# Editing a nanobody against a Peronospora elicitin

A tyrosine on one helix of a Peronospora elicitin stands out in this binding site, because all three binding loops (CDRs) of the starting nanobody meet at it. Every structure and binding effect described here comes from computation, and none has been measured at the bench.

Target sequence: MNTYFTFAVAALSIISSVYAEKTYNQMDCMPEETQKSYLLLSPMLSDVNLDTCSKKTNFNLMSSTSLPSEKKTKEMCAAKECVMLIDKIKALGPVDCKVLIPTSNLKVNILEMTSTFDSKCKTNDHFGVHAYEG

Starting nanobody: QVQLQESGGGLVQAGGSLRLSCAASGSTLSDSIMGWYRQAPGKQRELVAVILNGNTYYADSVKGRFTISRDNAKNTVYLQMDSLRPEDTAVYYCNAIVLRGPGRQYWGQGTQVTVSS

Predicted structure:
Amino acid sequence: MNTYFTFAVAALSIISSVYAEKTYNQMDCMPEETQKSYLLLSPMLSDVNLDTCSKKTNFNLMSSTSLPSEKKTKEMCAAKECVMLIDKIKALGPVDCKVLIPTSNLKVNILEMTSTFDSKCKTNDHFGVHAYEG
Amino acid sequence: QVQLQESGGGLVQAGGSLRLSCAASGSTLSDSIMGWYRQAPGKQRELVAVILNGNTYYADSVKGRFTISRDNAKNTVYLQMDSLRPEDTAVYYCNAIVLRGPGRQYWGQGTQVTVSS
């Protein structure tokens, strides 16, 4: 009876006439975007890398109440399970808005978090080949 | 107008098992995040398990002992609790987050689980 329309929201629909850097939508997701986010991300609930990354770094999207600090992010870069988890989330196509994670009450733009992760890892030459041999 | 009714709680000896049920009425929950939370006396309510689209997540304290499942035809979610310990003693609450519309959250009234040593 009620029908949901799910739309992919392009991350860059809003321009940046000021500069060409990546920009991410800092507004809360609309209800349809939130529903899409939960359904698209549901396979990650049972992904073993979620738990292993959490054990190694103490960051878990399902339970953490804040985004990882810069230091915590570097620890995640060194943990292959965290890298694999972030790559899987990116591949699912997160929407560009802040979604509420209902198990932790964290609001997060998952596209922003996962898209900026790789660049944060690559700015450290000590770990220049983070995905060494996969 | 979703209403959640838990059942299956009670007194059980350590090492025993219980199966909690949460029947939903007022709407179908096939597109909902369903979960179980618990609250022991003097403690904050804590997540036990969630399920969405057959994918499950468990708190570390219950992994390997508890299993969440759902039966969409019966509009019911279950928590199978095995190898129960005294520290599992709590009021267990069913939770639903309905994904259609504004994402409303609903809670059951809770069912007591008491694990004696």

Residues are numbered sequentially along each chain, not by an antibody scheme. The tyrosine is target Tyr38, and binder Ile33, Leu52 and Leu99 lie against it. Nearby, binder Asn55 hydrogen-bonds to target Ser46, and binder Tyr57 to target Asn60. Binder Ile97 and Leu47 meet a target loop at Pro102 and Thr103, respectively, while binder Lys63 forms a salt bridge with target Asp51.

Each mutant is built from the best design so far, the incumbent, and compared with it.

## Asn55Met + Arg100Tyr

Binder Asn55, in CDR2, rests on target Ser42 and Leu45 while bonding to Ser46; binder Arg100, in CDR3, only grazes target Gln35. With methionine and tyrosine in their places, predicted binding is essentially unchanged, and the starting design stays.

The nanobody sits differently, with Met55 against target Gln35 and Lys36 and Tyr100 making no lasting contact. This therefore says little about whether methionine suits the original spot.

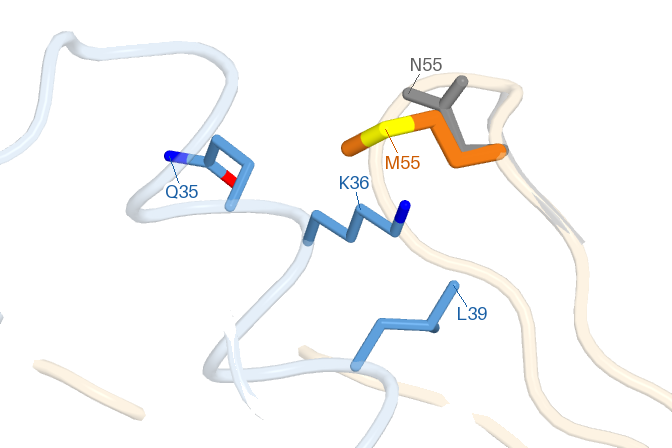
Asn55Met near target Gln35, Lys36 and Leu39, with the old binder laid onto the new pose, the old side chain in gray, the new one in orange and target residues in blue. Each close-up shows one of several predicted models, with close polar atoms joined by dashes; some don't hold up in repeat predictions, and the text doesn't count them.

## Tyr58Ser + Arg104Pro

Neither Tyr58 in the binder's CDR2 nor Arg104 in its CDR3 keeps contact with the target. The double mutant is a better predicted binder and becomes the incumbent.

The new residues also stay off the target, although binder Leu52 picks up target Leu39. An indirect effect on loop shape is plausible, since proline restricts the backbone, but the contributions of the two edits cannot be separated.

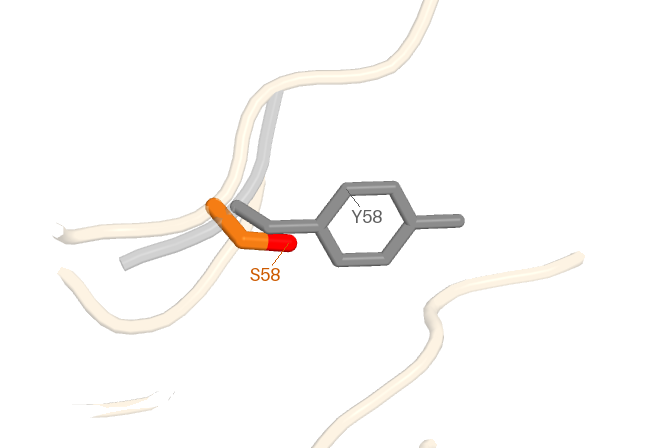
Tyr58Ser, with no target residue near enough to be drawn.

## Leu52Asn + Leu99Phe

Binder Leu52, in CDR2, now lies against target Leu39 and Ser42. Binder Leu99, in CDR3, touches target Gln35, Tyr38 and Leu39, and its backbone hydrogen-bonds to Gln35. Changing both greatly reduces predicted binding, and the incumbent stands.

The mutant has no reliable placement on the target. Asparagine brings a polar amide to a largely nonpolar patch and phenylalanine adds a rigid ring; either or both could be responsible.

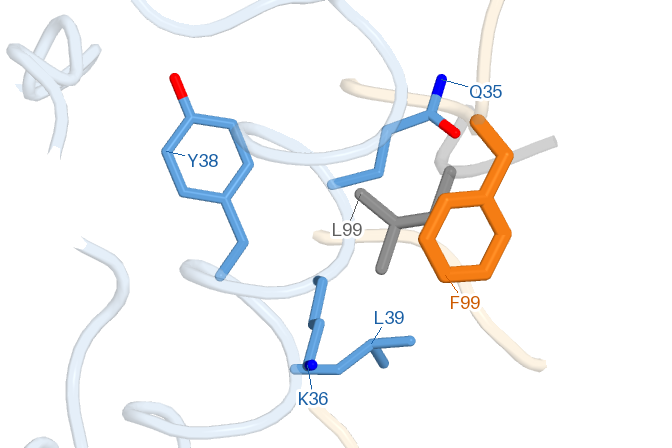
Leu99Phe laid onto the earlier design's pose, beside target Gln35, Lys36, Tyr38 and Leu39.

## Tyr57Phe

Binder Tyr57, in CDR2, sits among target Leu45, Leu50 and Met62 and hydrogen-bonds to Asn60. Phenylalanine, which lacks only the hydroxyl, gives a poorer predicted binder and is not kept.

The modelled arrangement is too uncertain to read contacts from. With the ring preserved, loss of the bond to target Asn60 is the likely cost.

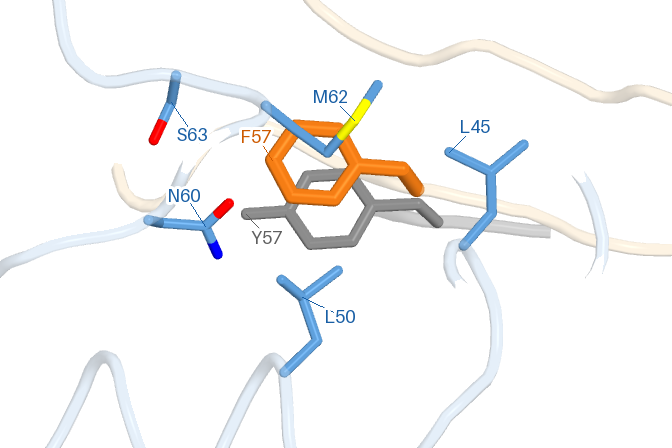
Tyr57Phe among target Leu45, Leu50, Asn60 and Met62.

## Leu99Arg

Arginine replaces binder Leu99, which covers target Gln35, Tyr38 and Leu39. The predicted effect is strongly negative, so leucine stays.

No well-defined complex emerges. A long, charged side chain probably fits badly against the target's tyrosine and leucine, where it would shed water without an acidic partner to compensate.

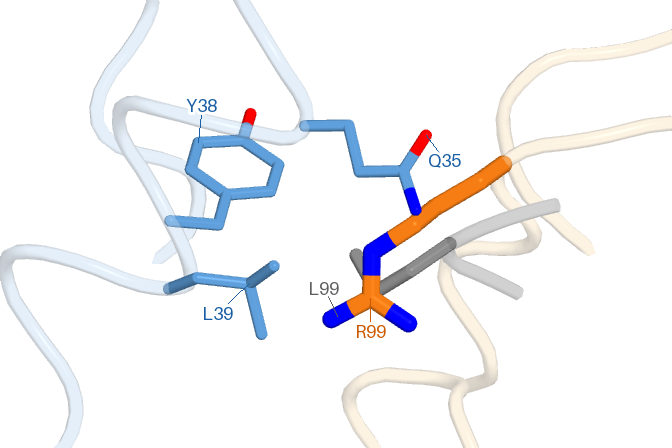
Leu99Arg beside target Gln35, Tyr38 and Leu39.

## Leu52Ser

This edit puts a small polar residue in place of binder Leu52, the neighbour of target Leu39 and Ser42. It is expected to hurt binding and is dropped.

The nanobody's position becomes uncertain. Serine is presumably too short, and too polar, to replace leucine's packing against the helix.

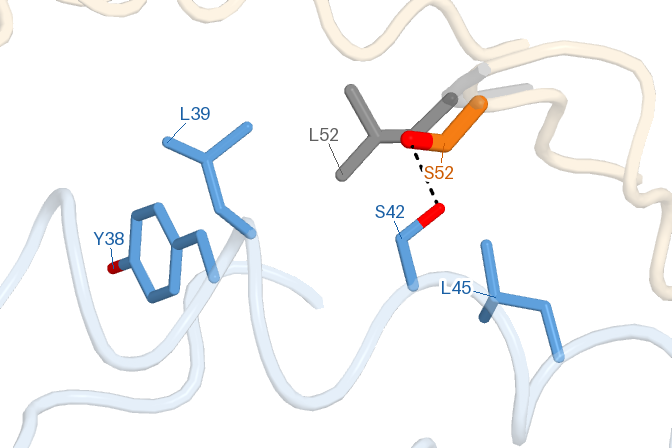
Leu52Ser with target Tyr38, Leu39, Ser42 and Leu45.

## Tyr57Leu

Leucine replaces binder Tyr57, removing both the ring that meets target Leu45, Leu50 and Met62 and the hydroxyl available to Asn60. Predicted binding is sharply reduced, and the incumbent is retained.

There are no dependable contacts to inspect. The loss is larger than with phenylalanine, suggesting that the ring's shape and reach matter beyond simple hydrophobicity.

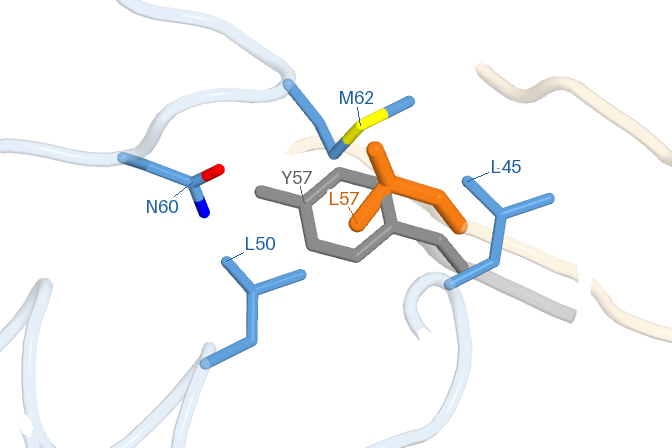
Tyr57Leu among target Leu45, Leu50, Asn60 and Met62.

## Leu52Lys

Lysine takes over from binder Leu52, next to target Leu39 and Ser42. The mutant is a much poorer predicted binder and is set aside.

It settles into no trustworthy binding mode. Lysine has a hydrocarbon stem, but its charged tip is probably costly to bury against this uncharged stretch of helix.

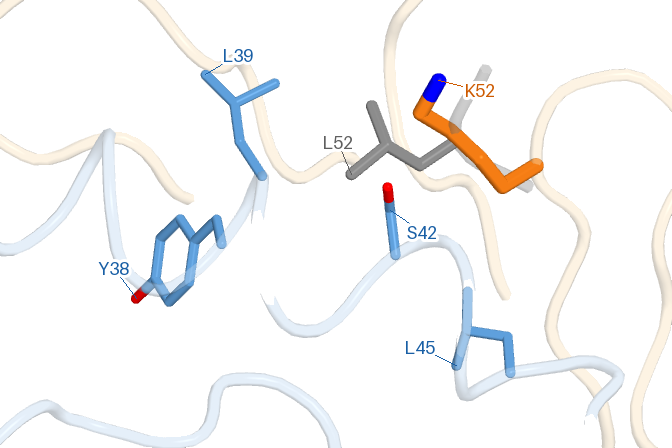
Leu52Lys with target Tyr38, Leu39, Ser42 and Leu45.

## Asn55Thr

Binder Asn55, which touches target Ser42 and Leu45 and bonds to Ser46, becomes another small polar residue, threonine. The edit is expected to hurt badly and is not carried forward.

The complex cannot be modelled with confidence. Threonine branches close to the backbone and has less reach, so it may fail to reproduce the amide's hydrogen bond or the local loop shape.

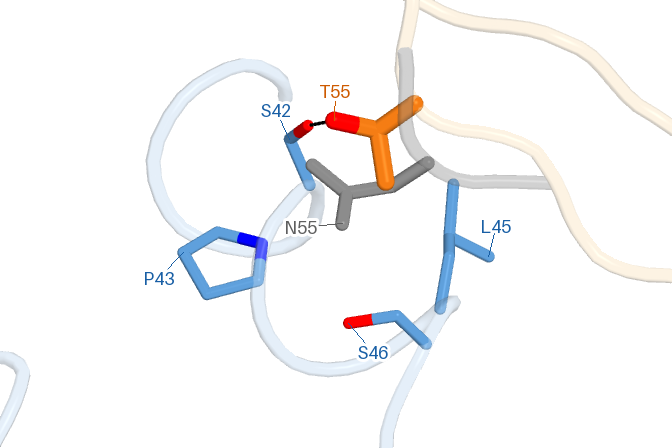
Asn55Thr near target Ser42, Pro43, Leu45 and Ser46.

## Leu52Ala

Alanine trims binder Leu52, and its contact surface for target Leu39 and Ser42, to a methyl group. Predicted binding is reduced, and leucine remains.

Again the placement is unclear. Nonpolar alanine fares about as poorly as serine, which points to lost bulk as their shared problem.

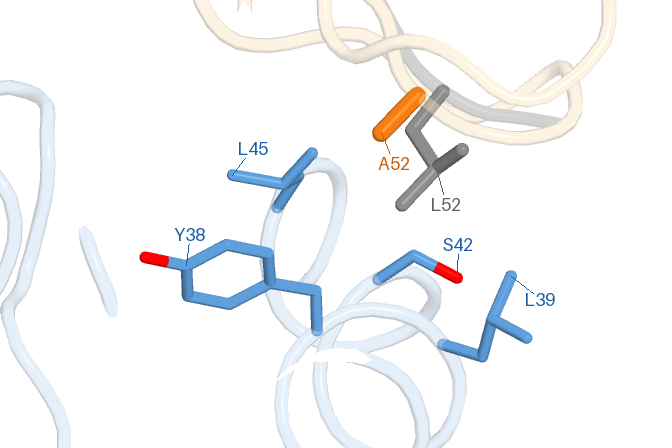
Leu52Ala with target Tyr38, Leu39, Ser42 and Leu45.

## Ile33Leu

Binder Ile33, in CDR1, leans on target Tyr38. Leucine has the same atoms, with the branch one carbon farther from the backbone. Predicted binding is greatly improved, and this mutant becomes the incumbent.

Leu33 keeps target Tyr38 and also reaches target Pro102. Elsewhere, binder Val50 gains contact with target Thr103, while binder Leu99 loses its backbone bond to target Gln35. The shifted branch seems to let the nanobody fit more closely against the target's helix and loop together.

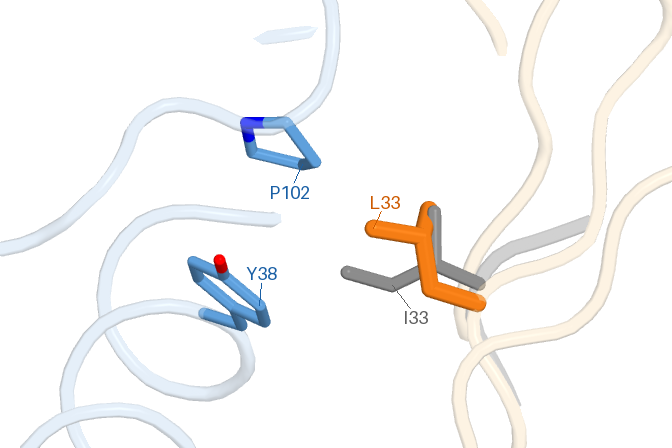
Ile33Leu beside target Tyr38 and Pro102.

## Tyr57His + Arg100Ser

Binder Tyr57 still contacts target Leu45, Leu50 and Met62 and bonds to Asn60, whereas binder Arg100 merely brushes target Gln35. With histidine and serine substituted, the predicted effect is strongly negative, and neither edit is kept.

His57 retains the nonpolar neighbours but lacks the bond to target Asn60, and Ser100 is as marginal as the arginine. The missing bond would fit the Tyr57Phe result, though a contribution from Arg100Ser cannot be excluded.

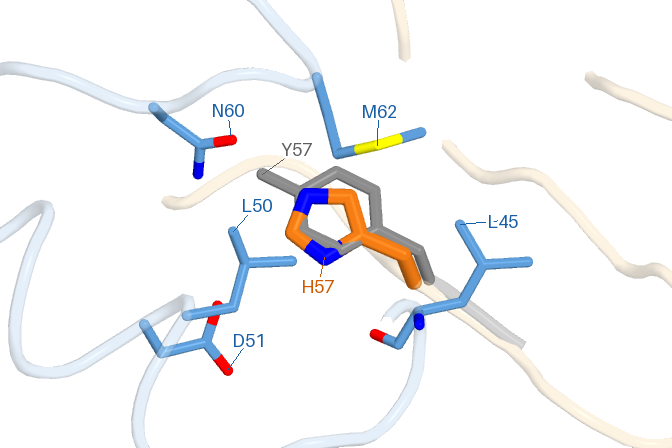
Tyr57His among target Leu45, Leu50, Asp51, Asn60 and Met62.

## Leu52Tyr

In the present incumbent, binder Leu52 touches target Tyr38, Leu39 and Ser42. Enlarging it to tyrosine yields a far poorer predicted binder, which is discarded.

Tyr52 meets the same residues, but its neighbours suffer: binder Asn55 loses its bond to target Ser46, and binder Leu99 comes away from target Gln35 and Leu39. The larger ring probably props the interface apart.

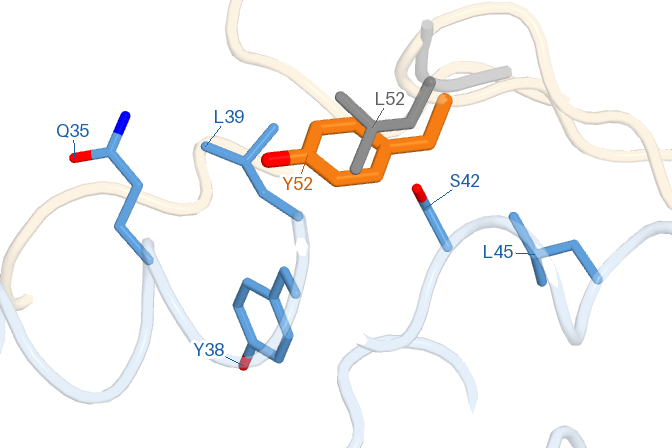
Leu52Tyr with target Gln35, Tyr38, Leu39, Ser42 and Leu45.

## Leu99Val

Valine shortens binder Leu99, which spans target Gln35, Tyr38 and Leu39, by one carbon. Predicted binding is heavily reduced, and the incumbent holds.

Val99 still touches target Gln35 and Tyr38 but no longer reaches Leu39, and the backbone bond from binder Gly101 to target Gln35 disappears. The position appears to need leucine's length as well as its nonpolar character.

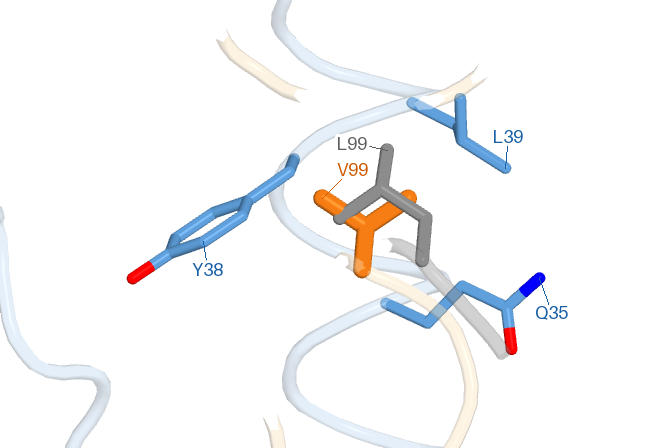
Leu99Val beside target Gln35, Tyr38 and Leu39.

## Asn55Leu

Binder Asn55, set against target Ser42 and Leu45 and bonded to Ser46, is exchanged for similarly shaped leucine. This is expected to hurt a great deal, and asparagine stays.

No convincing docked arrangement is found. Leucine's side chain cannot hydrogen-bond, so this mutant and the threonine one suggest that the amide matters in this pose. The earlier methionine mutant holds level, but with a second edit and a different pose.

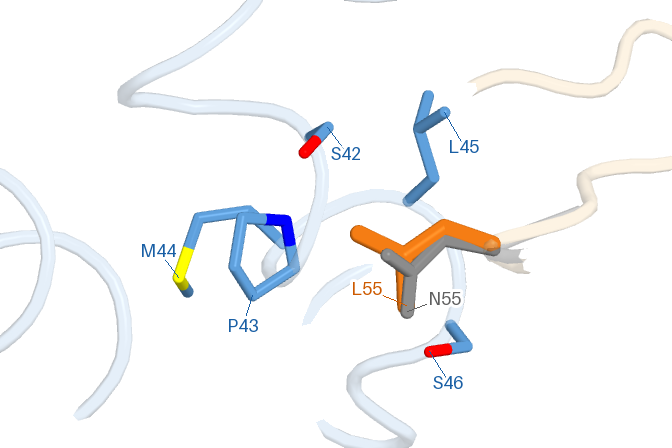
Asn55Leu laid onto the earlier design's pose, near target Ser42, Pro43, Leu45 and Ser46.

## Gly103Ile

Binder Gly103, in CDR3, has no side chain and only skims target Gln35. With isoleucine there, the predicted effect is positive, and the mutant takes over as incumbent.

Ile103 lies against target Pro31, Thr34 and Gln35. Binder Leu99 regains its backbone bond to target Gln35 but stops packing against that residue, and binder Gly101 loses its own bond to it. The gain probably comes from covering more of the helix with a nonpolar side chain.

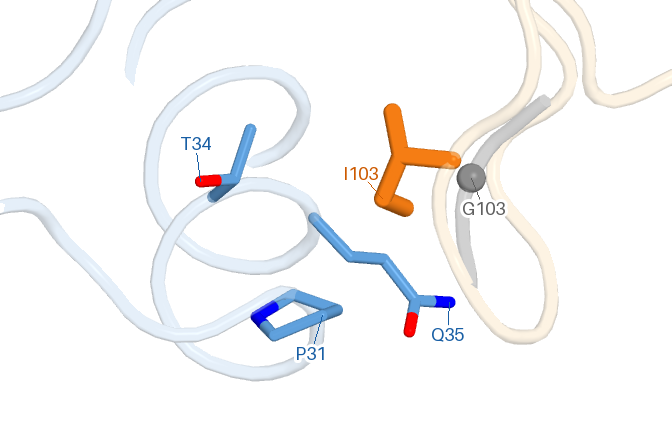
Gly103Ile beside target Pro31, Thr34 and Gln35.

## Pro102Asn

The binder's own Pro102, in CDR3, makes only glancing contact with target Pro31. With asparagine, predicted binding is about the same, and the incumbent is kept.

Asn102 touches target Pro31 just as lightly, so neither side chain seems to contribute much at this edge of the interface.

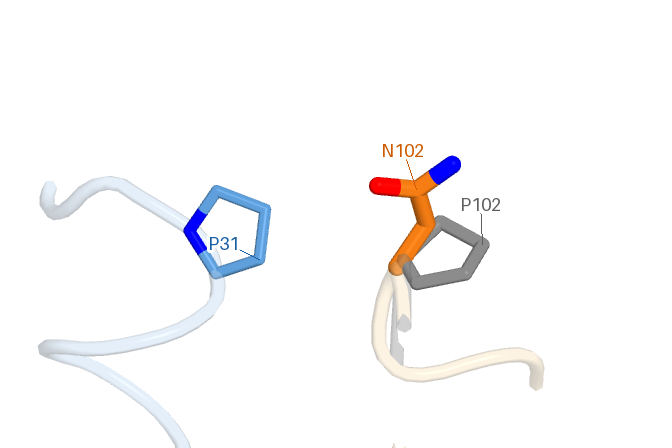
Binder Pro102Asn near target Pro31.

## Ile33Leu + Tyr58Ser + Gly103Ile + Arg104Pro

The best design overall carries these four edits. It is a far better predicted binder than the starting nanobody, and its interface is modelled with confidence.

Final nanobody: QVQLQESGGGLVQAGGSLRLSCAASGSTLSDSLMGWYRQAPGKQRELVAVILNGNTYSADSVKGRFTISRDNAKNTVYLQMDSLRPEDTAVYYCNAIVLRGPIPQYWGQGTQVTVSS

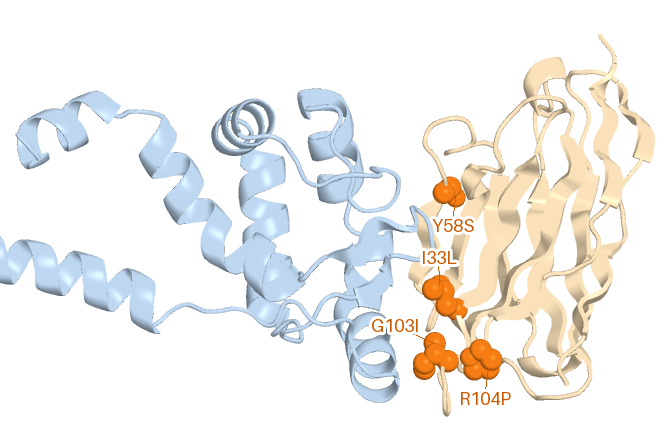
The whole final complex, with the target in pale blue, the binder in pale orange and the side chains that differ from the start as orange spheres.

## What this target wants from a binder

The predictions favor closely fitted aliphatic side chains around target Tyr38 and Leu39, with leucine at binder positions 33, 52 and 99. Isoleucine at binder position 103 extends that cover to target Pro31 and Thr34. In the final model, binder Tyr37, Leu47 and Val50 meet the target loop at Thr103, and binder Ile97 meets it at Pro102. Binder Ser58 and Pro104 are favored as a pair, apparently for indirect reasons.

The predictions also favor side chains that combine packing with a hydrogen bond. These are the amide of binder Asn55, bonded to target Ser46, and the phenol of binder Tyr57, which rests on target Leu45, Leu50 and Met62 while bonding to Asn60.

The binder changes they disfavor are small, charged or bulky aromatic residues at 52, a shorter or charged residue at 99, threonine or leucine at 55, and loss of the hydroxyl or ring at 57. Even conservative swaps can move predicted binding a long way here, so side-chain length and branching deserve as much attention as polarity.